The target is a DoxX family protein from Actinomycetes.

Target sequence: MKMVRVVSRLLTGSAFAVLGFDALQTPGGRVDQAASTLGVLRNVVPLPENDELLVRANGAAQTAAGVALALGRFPRLSALTLAGSLIPTTYAGHAFWKIDDPAQSKAQRVQFLKNAAMLGGLLLLSIDGD

Starting binder sequence: NEEERERKEELKEELLATLRAIIILLDALAKEIGSSALENAKQSVEGFVEFIEKNADKFSDEGLEEMIAGAKERAEELEEILEEVRAERQ

A model of the two together, with the target as the first chain:
């Protein structure tokens, strides 16, 4: 149990830290990709009108949580933060049911399912982190 | 100022050394157990080393200090695990 906990935290946390920092430093097309999802979220949660700021803030949160998880600091909170970040980013980028082109829809479905599997792993980390 | 840069470089070097120790321990465990999951974890930490090499100056000194403490705890846990695995094989 201890080996699996240590190894899974190192593996998962390191990957999210690197990916989150990329979004923080170079949001790129993520801003446009997020626009529809952020619009929907603003109907339920008060969010700033600056989409780039939100993408960068999410990247920063993902970086901090990824680092913390990898190194065993606040692992339950970190895993929950990563899970909370993953849900809207998956919807923003991989909503395959909204895509008319069958080839593109299939490619995005694969990414959606990979993120769903990661979410499952993060949820287990959030309850097993002690 | 120069004192702040020297401190940041010390923290960066200590963190990198600790992460590299973790990589060595993961490699040894992967070889003892024959696990692709351990090899994948090693590769993920190798990616994190590159990330720190390029970006350590973007973290506060306090952040780096917490990372070092966490990394040392993980290294100690991996050493204990490796010792247990090797003892069981005797």
């Amino acid at each position: 149990m201890k080996m699996v906990r240590v190894v899974s935290r190192l593996l998962t946390g390191s990957a999210f830290a690197v990916l989150g920092f990329d979004a923080l430093q170079t949001p790129g097309g993520r801003v446009d990709q997020a626009a529809s999802t952020l619009g929907v979220l603003r109907n339920v949660v008060p969010l700033p009108e600056n989409d780039e700021l939100l993408v960068r803030a999410n990247g920063a949160a993902q970086t901090a949580a990824g680092v913390a998880l990898a190194l065993g600091r606040f692992p339950r909170l970190s895993a929950l933060t990563l899970a909370g970040s993953l849900i809207p980013t998956t919807y923003a980028g991989h909503a395959f049911w909204k895509i008319d082109d069958p080839a593109q829809s299939k490619a995005q479905r694969v990414q959606f399912l990979k993120n769903a599997a990661m979410l499952g792993g993060l949820l287990l980390l959030s309850i097993d982190g002690d | 100022n120069e004192e702040e840069r020297e401190r940041k470089e010390e923290l960066k070097e200590e963190l990198l050394a600790t992460l590299r120790a973790i990589i060595i321990l993961l490699d040894a465990l992967a070889k003892e157990i024959g696990s692709s999951a351990l090899e994948n974890a090693k590769q993920s930490v190798e990616g994190f080393v590159e990330f720190i090499e390029k970006n350590a100056d973007k973290f506060s000194d306090e952040g780096l200090e917490e990372m070092i403490a966490g990394a040392k705890e993980r290294a100690e846990e991996l050493e204990e695990i490796l010792e247990e695995v090797r003892a069981e094989r005797q």

All structures and binding outcomes here are computed predictions, not laboratory measurements.

Problem: With the starting binder as the baseline, is M67Q predicted to harm or help the complex?

Solution: Harm it. M67, on binder helix 3, packs against target V67 and L71, whereas the mutant cannot be placed with confidence. A polar amide probably suits this hydrophobic patch poorly.

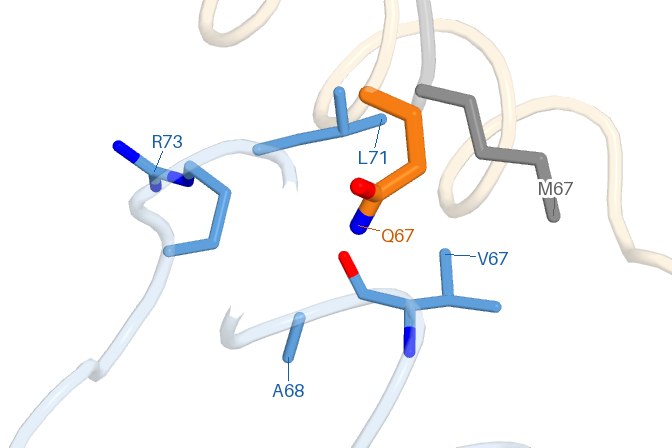
M67Q near target V67, A68, L71 and R73, with the old side chain gray, the new one orange and target residues blue. Each close-up shows one of several predicted models, with close polar atoms joined by dashes; the description keeps to bonds found in a majority of the models.

Problem: Is the N40F/G70V mutant predicted to bind worse than the baseline?

Solution: Yes, worse. Binder N40, on helix 2, grazes target L11, and G70, on helix 3, grazes target L71 and R73. The mutant has no reliable pose. Either larger residue could crowd the interface.

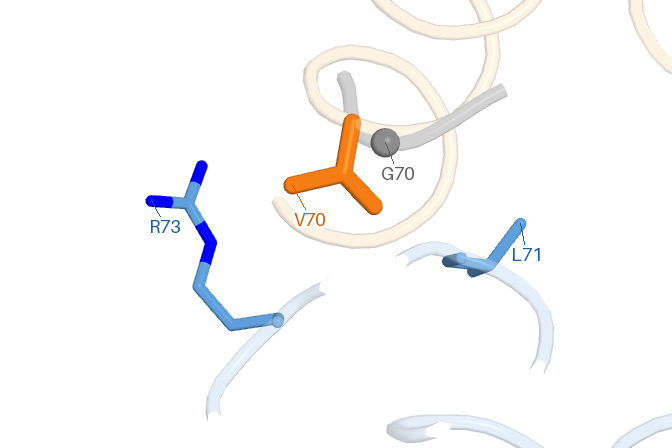
G70V beside target L71 and R73.

Problem: Would A69D/E77L be expected to loosen the binder's grip?

Solution: Yes, it would. On helix 3, A69 skims target R73 and E77 rests against target V6. Aspartate near arginine and leucine near valine both sound compatible, yet the mutant's placement is uncertain, and the contacts do not explain why.

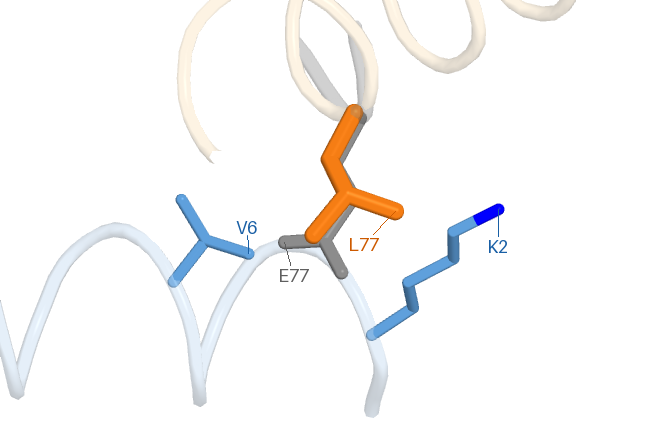
E77L with target K2 and V6.

Problem: Is A69Y/E73R harmful or helpful to the modelled complex?

Solution: Harmful. Binder E73 forms a salt bridge with target R73, which A69 only brushes. No dependable pose emerges afterward. Reversing the charge plausibly turns attraction into repulsion, although the tyrosine may contribute.

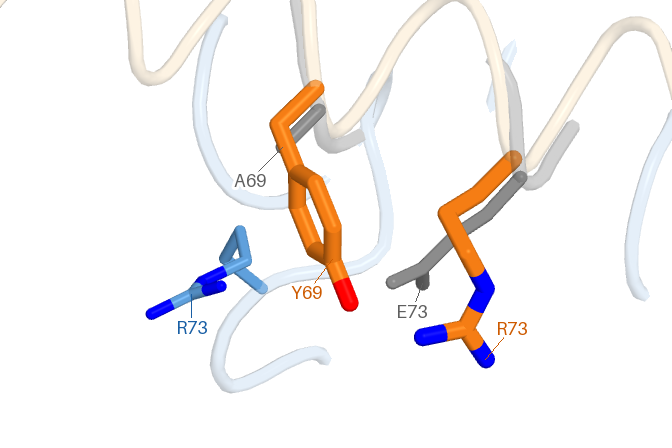
A69Y and E73R around target R73.

Problem: Does L38I/S44A make a worse binder in the predictions?

Solution: No, a better one. On helix 2, I38 keeps the packing of L38 against target V7. A44 still packs on target L11 but gives up serine's hydrogen bond to its backbone. Binder L29 gains contact with target M3. A snugger nonpolar fit may outweigh the lost bond, though neither mutation is isolated. Both enter the baseline.

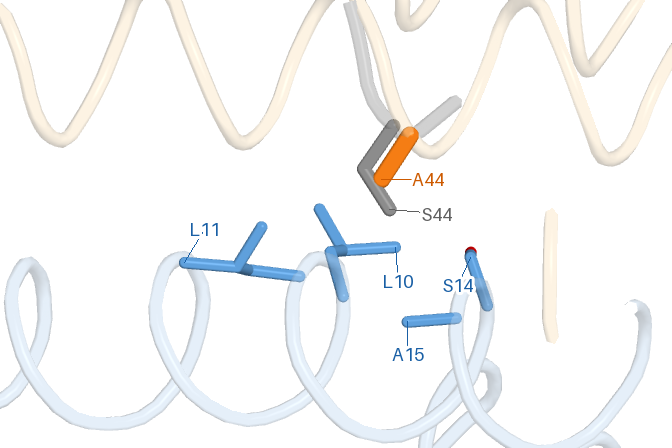
S44A among target L10, L11, S14 and A15.

Problem: Would the A69V/E80Q mutant be expected to lose grip?

Solution: No, its grip stays about the same. V69 touches target R73 as lightly as alanine does. Q80, on helix 3, loses glutamate's salt bridge with target K2, while binder R74 no longer sits close to the like charge of target R73. These effects may cancel, or both may be minor. The baseline stands.

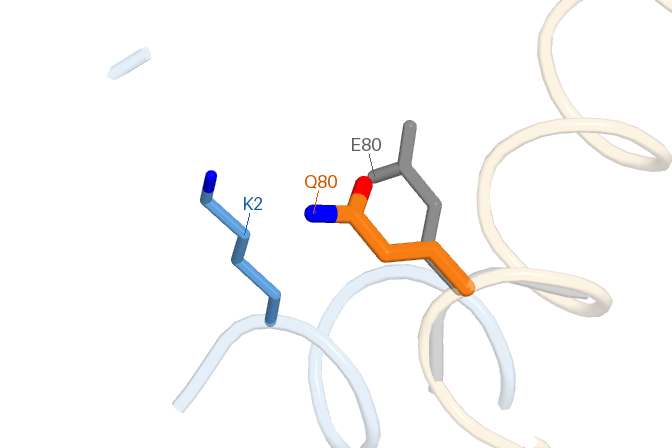
E80Q near target K2.

Problem: Is A71L/E77A predicted to harm or help the complex?

Solution: Harm it. Binder A71, on helix 3, just reaches target L71, and E77 now packs against target K2 and V6. The mutant finds no convincing pose. Leucine may be too large, or alanine may sacrifice useful contact.

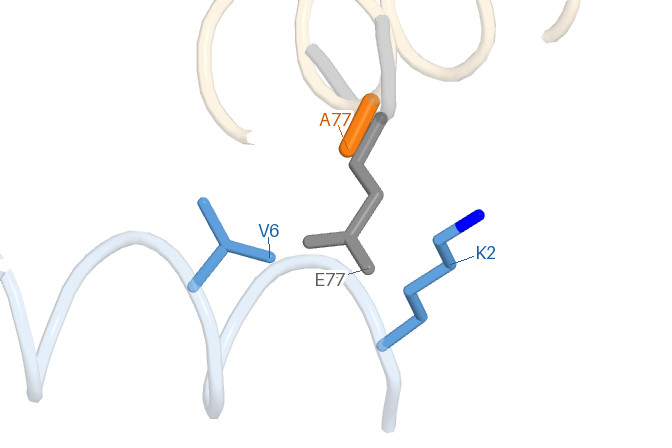
E77A with target K2 and V6.

Problem: Is predicted binding worse after G70M?

Solution: Yes, it is worse. Binder G70 lies in glancing contact with target L71 and R73, and methionine leaves the pose unresolved. This lone mutation suggests there is little room for a side chain here, which also fits the earlier G70V mutant.

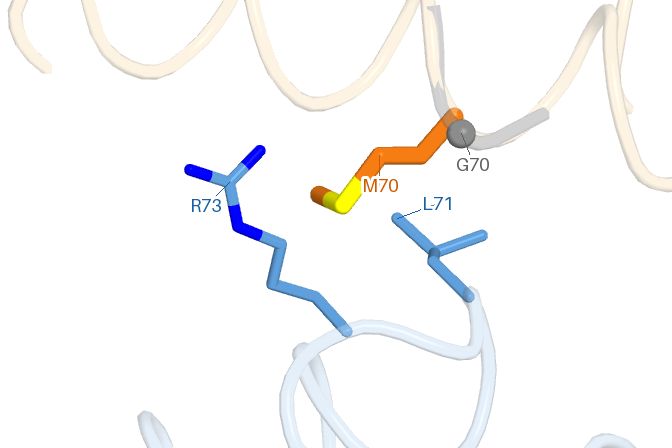
G70M beside target L71 and R73.

Problem: Would L26F/A41H be expected to weaken the grip?

Solution: Yes, greatly. L26, on helix 1, lightly touches target V7 and L10, while A41, on helix 2, packs against target L11. The mutant cannot be reliably positioned. Either ring might disrupt the close fit, and histidine also brings polarity to a greasy surface.

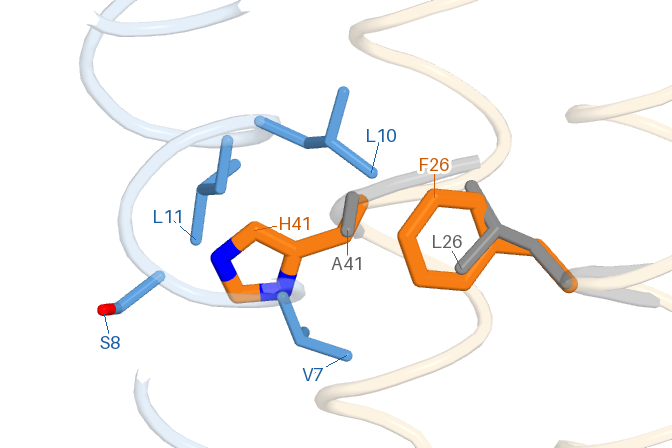
A41H and L26F, overlaid on the baseline pose, with target V7, S8, L10 and L11.

Problem: Is A69Y/E77S harmful or helpful to the modelled complex?

Solution: Harmful. Binder A69 skims target R73 and E77 lies against target K2 and V6, but the mutant's pose is doubtful. Leucine, alanine and serine at 77 all appear in weaker mutants, hinting that glutamate's long, charged side chain suits the site. Each comes with a second mutation, however.

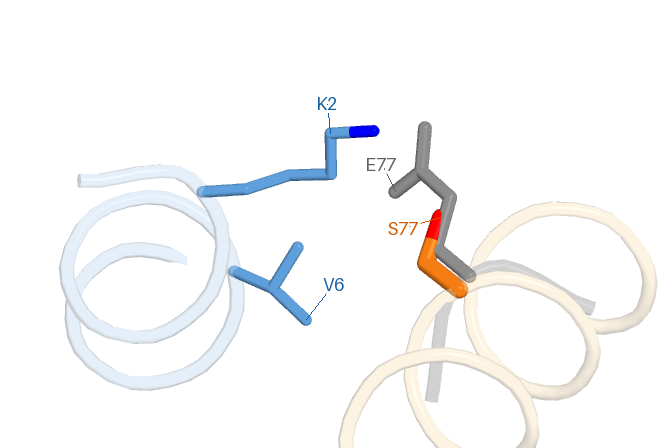
E77S with target K2 and V6.

Problem: Is the L29M/I81T mutant predicted to bind worse than the baseline?

Solution: Yes, worse. L29, on helix 1, and I81, on helix 3, both pack against target M3, with I81 also meeting target K2. No trustworthy pose remains. Smaller, polar threonine may thin this hydrophobic cluster, or flexible methionine may fit less well.

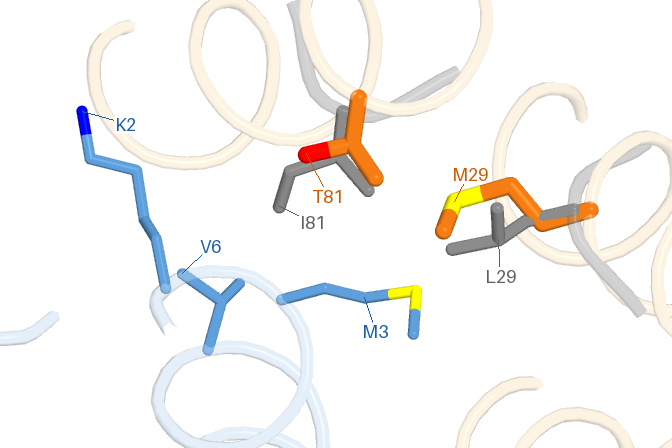
I81T and L29M near target K2, M3 and V6.

Problem: Would the N40A/F48L mutant be expected to lose grip?

Solution: No, its grip tightens. On helix 2, A40 retains the contact N40 now makes with target L11. L48 packs on target S14, where F48 meets target A17 and V67. Binder F51 gains target T63, and binder R74 no longer lies close to target R73. Smaller side chains may let the helix settle better, though the credit cannot be divided. Both mutations join the baseline.

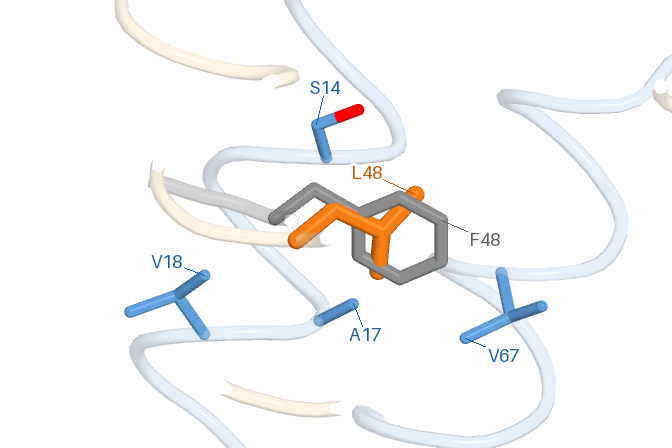
F48L among target S14, A17, V18 and V67.

Problem: Is A41S/A71V predicted to harm or help the complex?

Solution: Harm it, severely. Binder A41 packs on target L11 and binder A71 grazes target L71, while the mutant has no settled placement. Serine, like histidine earlier, adds polarity at 41, and valine, like leucine, adds bulk at 71. Either could be responsible.

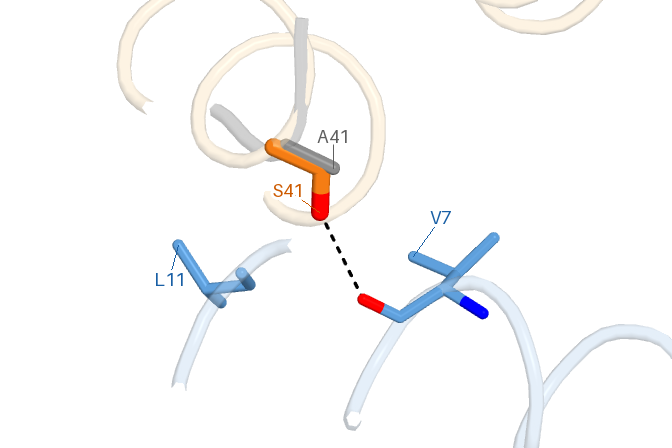
A41S beside target V7 and L11.

Problem: Does I33V/L78F make a worse binder in the predictions?

Solution: Yes, much worse. I33, on helix 1, contacts target M3, and L78, on helix 3, contacts target V6. The mutant's pose is unreliable. Both replacements remain hydrophobic, so shape probably matters: valine may fall short, or phenylalanine may crowd its neighbors.

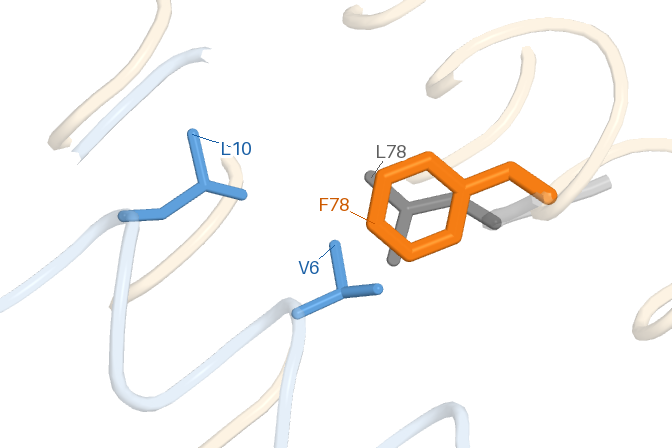
L78F near target V6 and L10.

Problem: Would F51M be expected to loosen the grip?

Solution: No, it tightens it. On helix 2, F51 packs against target F21 and T63, and M51 keeps only F21. Binder K58, however, gains target Q25, and loop residue F59 gains target F21. Flexible methionine may let these neighbors approach more closely. F51M enters the baseline.

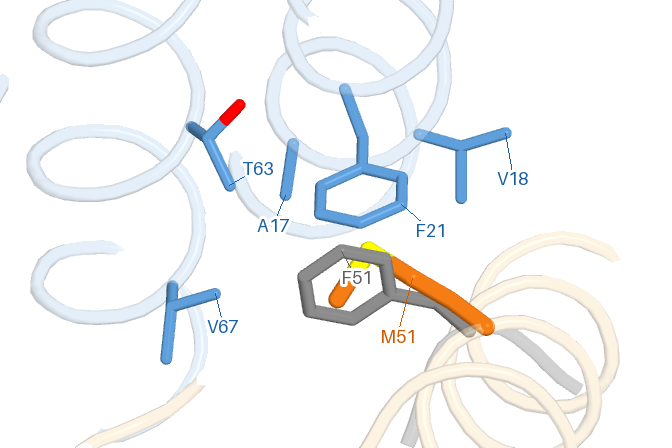
F51M among target A17, V18, F21, T63 and V67.

Problem: Is E4N/A69E harmful or helpful to the modelled complex?

Solution: Neither; it is roughly neutral. Position 4, on binder helix 1, has no lasting target contact before or after. E69, like alanine, only brushes target R73, so the added charge apparently earns little. The baseline is unchanged.

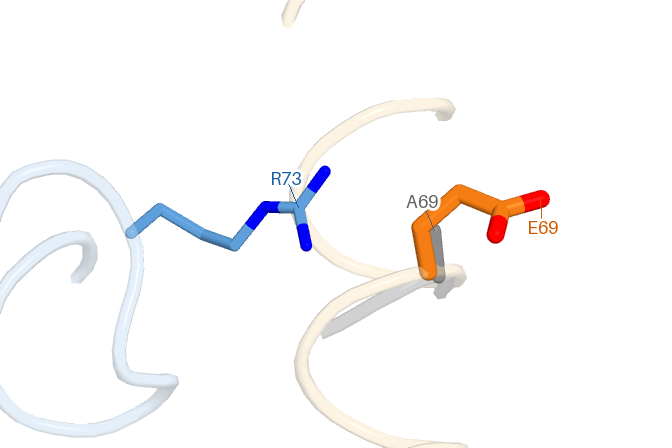
A69E near target R73.

The best design overall carries L38I, N40A, S44A, F48L and F51M, all on helix 2. It has a confidently modelled interface and is predicted to bind far better than the start.

Final binder sequence: NEEERERKEELKEELLATLRAIIILLDALAKEIGSSAIEAAKQAVEGLVEMIEKNADKFSDEGLEEMIAGAKERAEELEEILEEVRAERQ

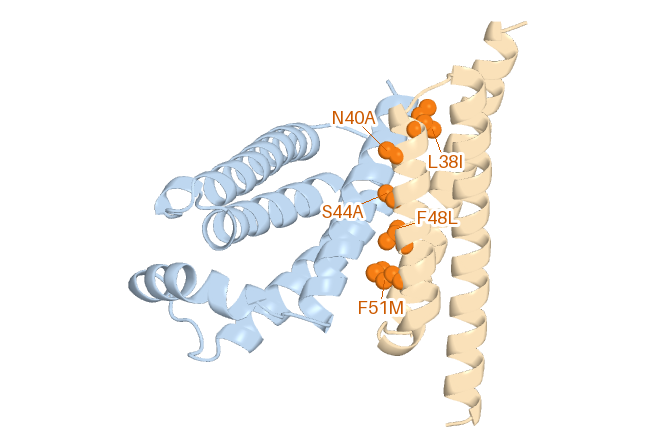
The whole final complex, with the target pale blue, the binder pale orange and side chains that differ from the start as orange spheres.

The predictions favor a closely fitted, mostly hydrophobic binder face. Aliphatic side chains at binder positions 22, 26, 29, 33, 38, 45, 78 and 81 cover target M3, V6, V7 and L10. Alanines at 40, 41 and 44 suit target L11, and binder L48 suits target S14. Binder M51, N55 and F59 surround target F21, while binder M67 and R74 lie against target L71, with R74 hydrogen bonding to its backbone. Binder E66 and E73 pair with target R73, and binder E77 is best kept beside target V6. The salt bridge from binder E80 to target K2 appears dispensable.

The predictions most directly disfavor glutamine at binder position 67 and a long side chain at 70. With less certainty, because the mutations come in pairs, they also disfavor polarity at 41 or 81, added bulk at 71, aromatic rings at 26, 40 or 78, and positive charge facing target R73.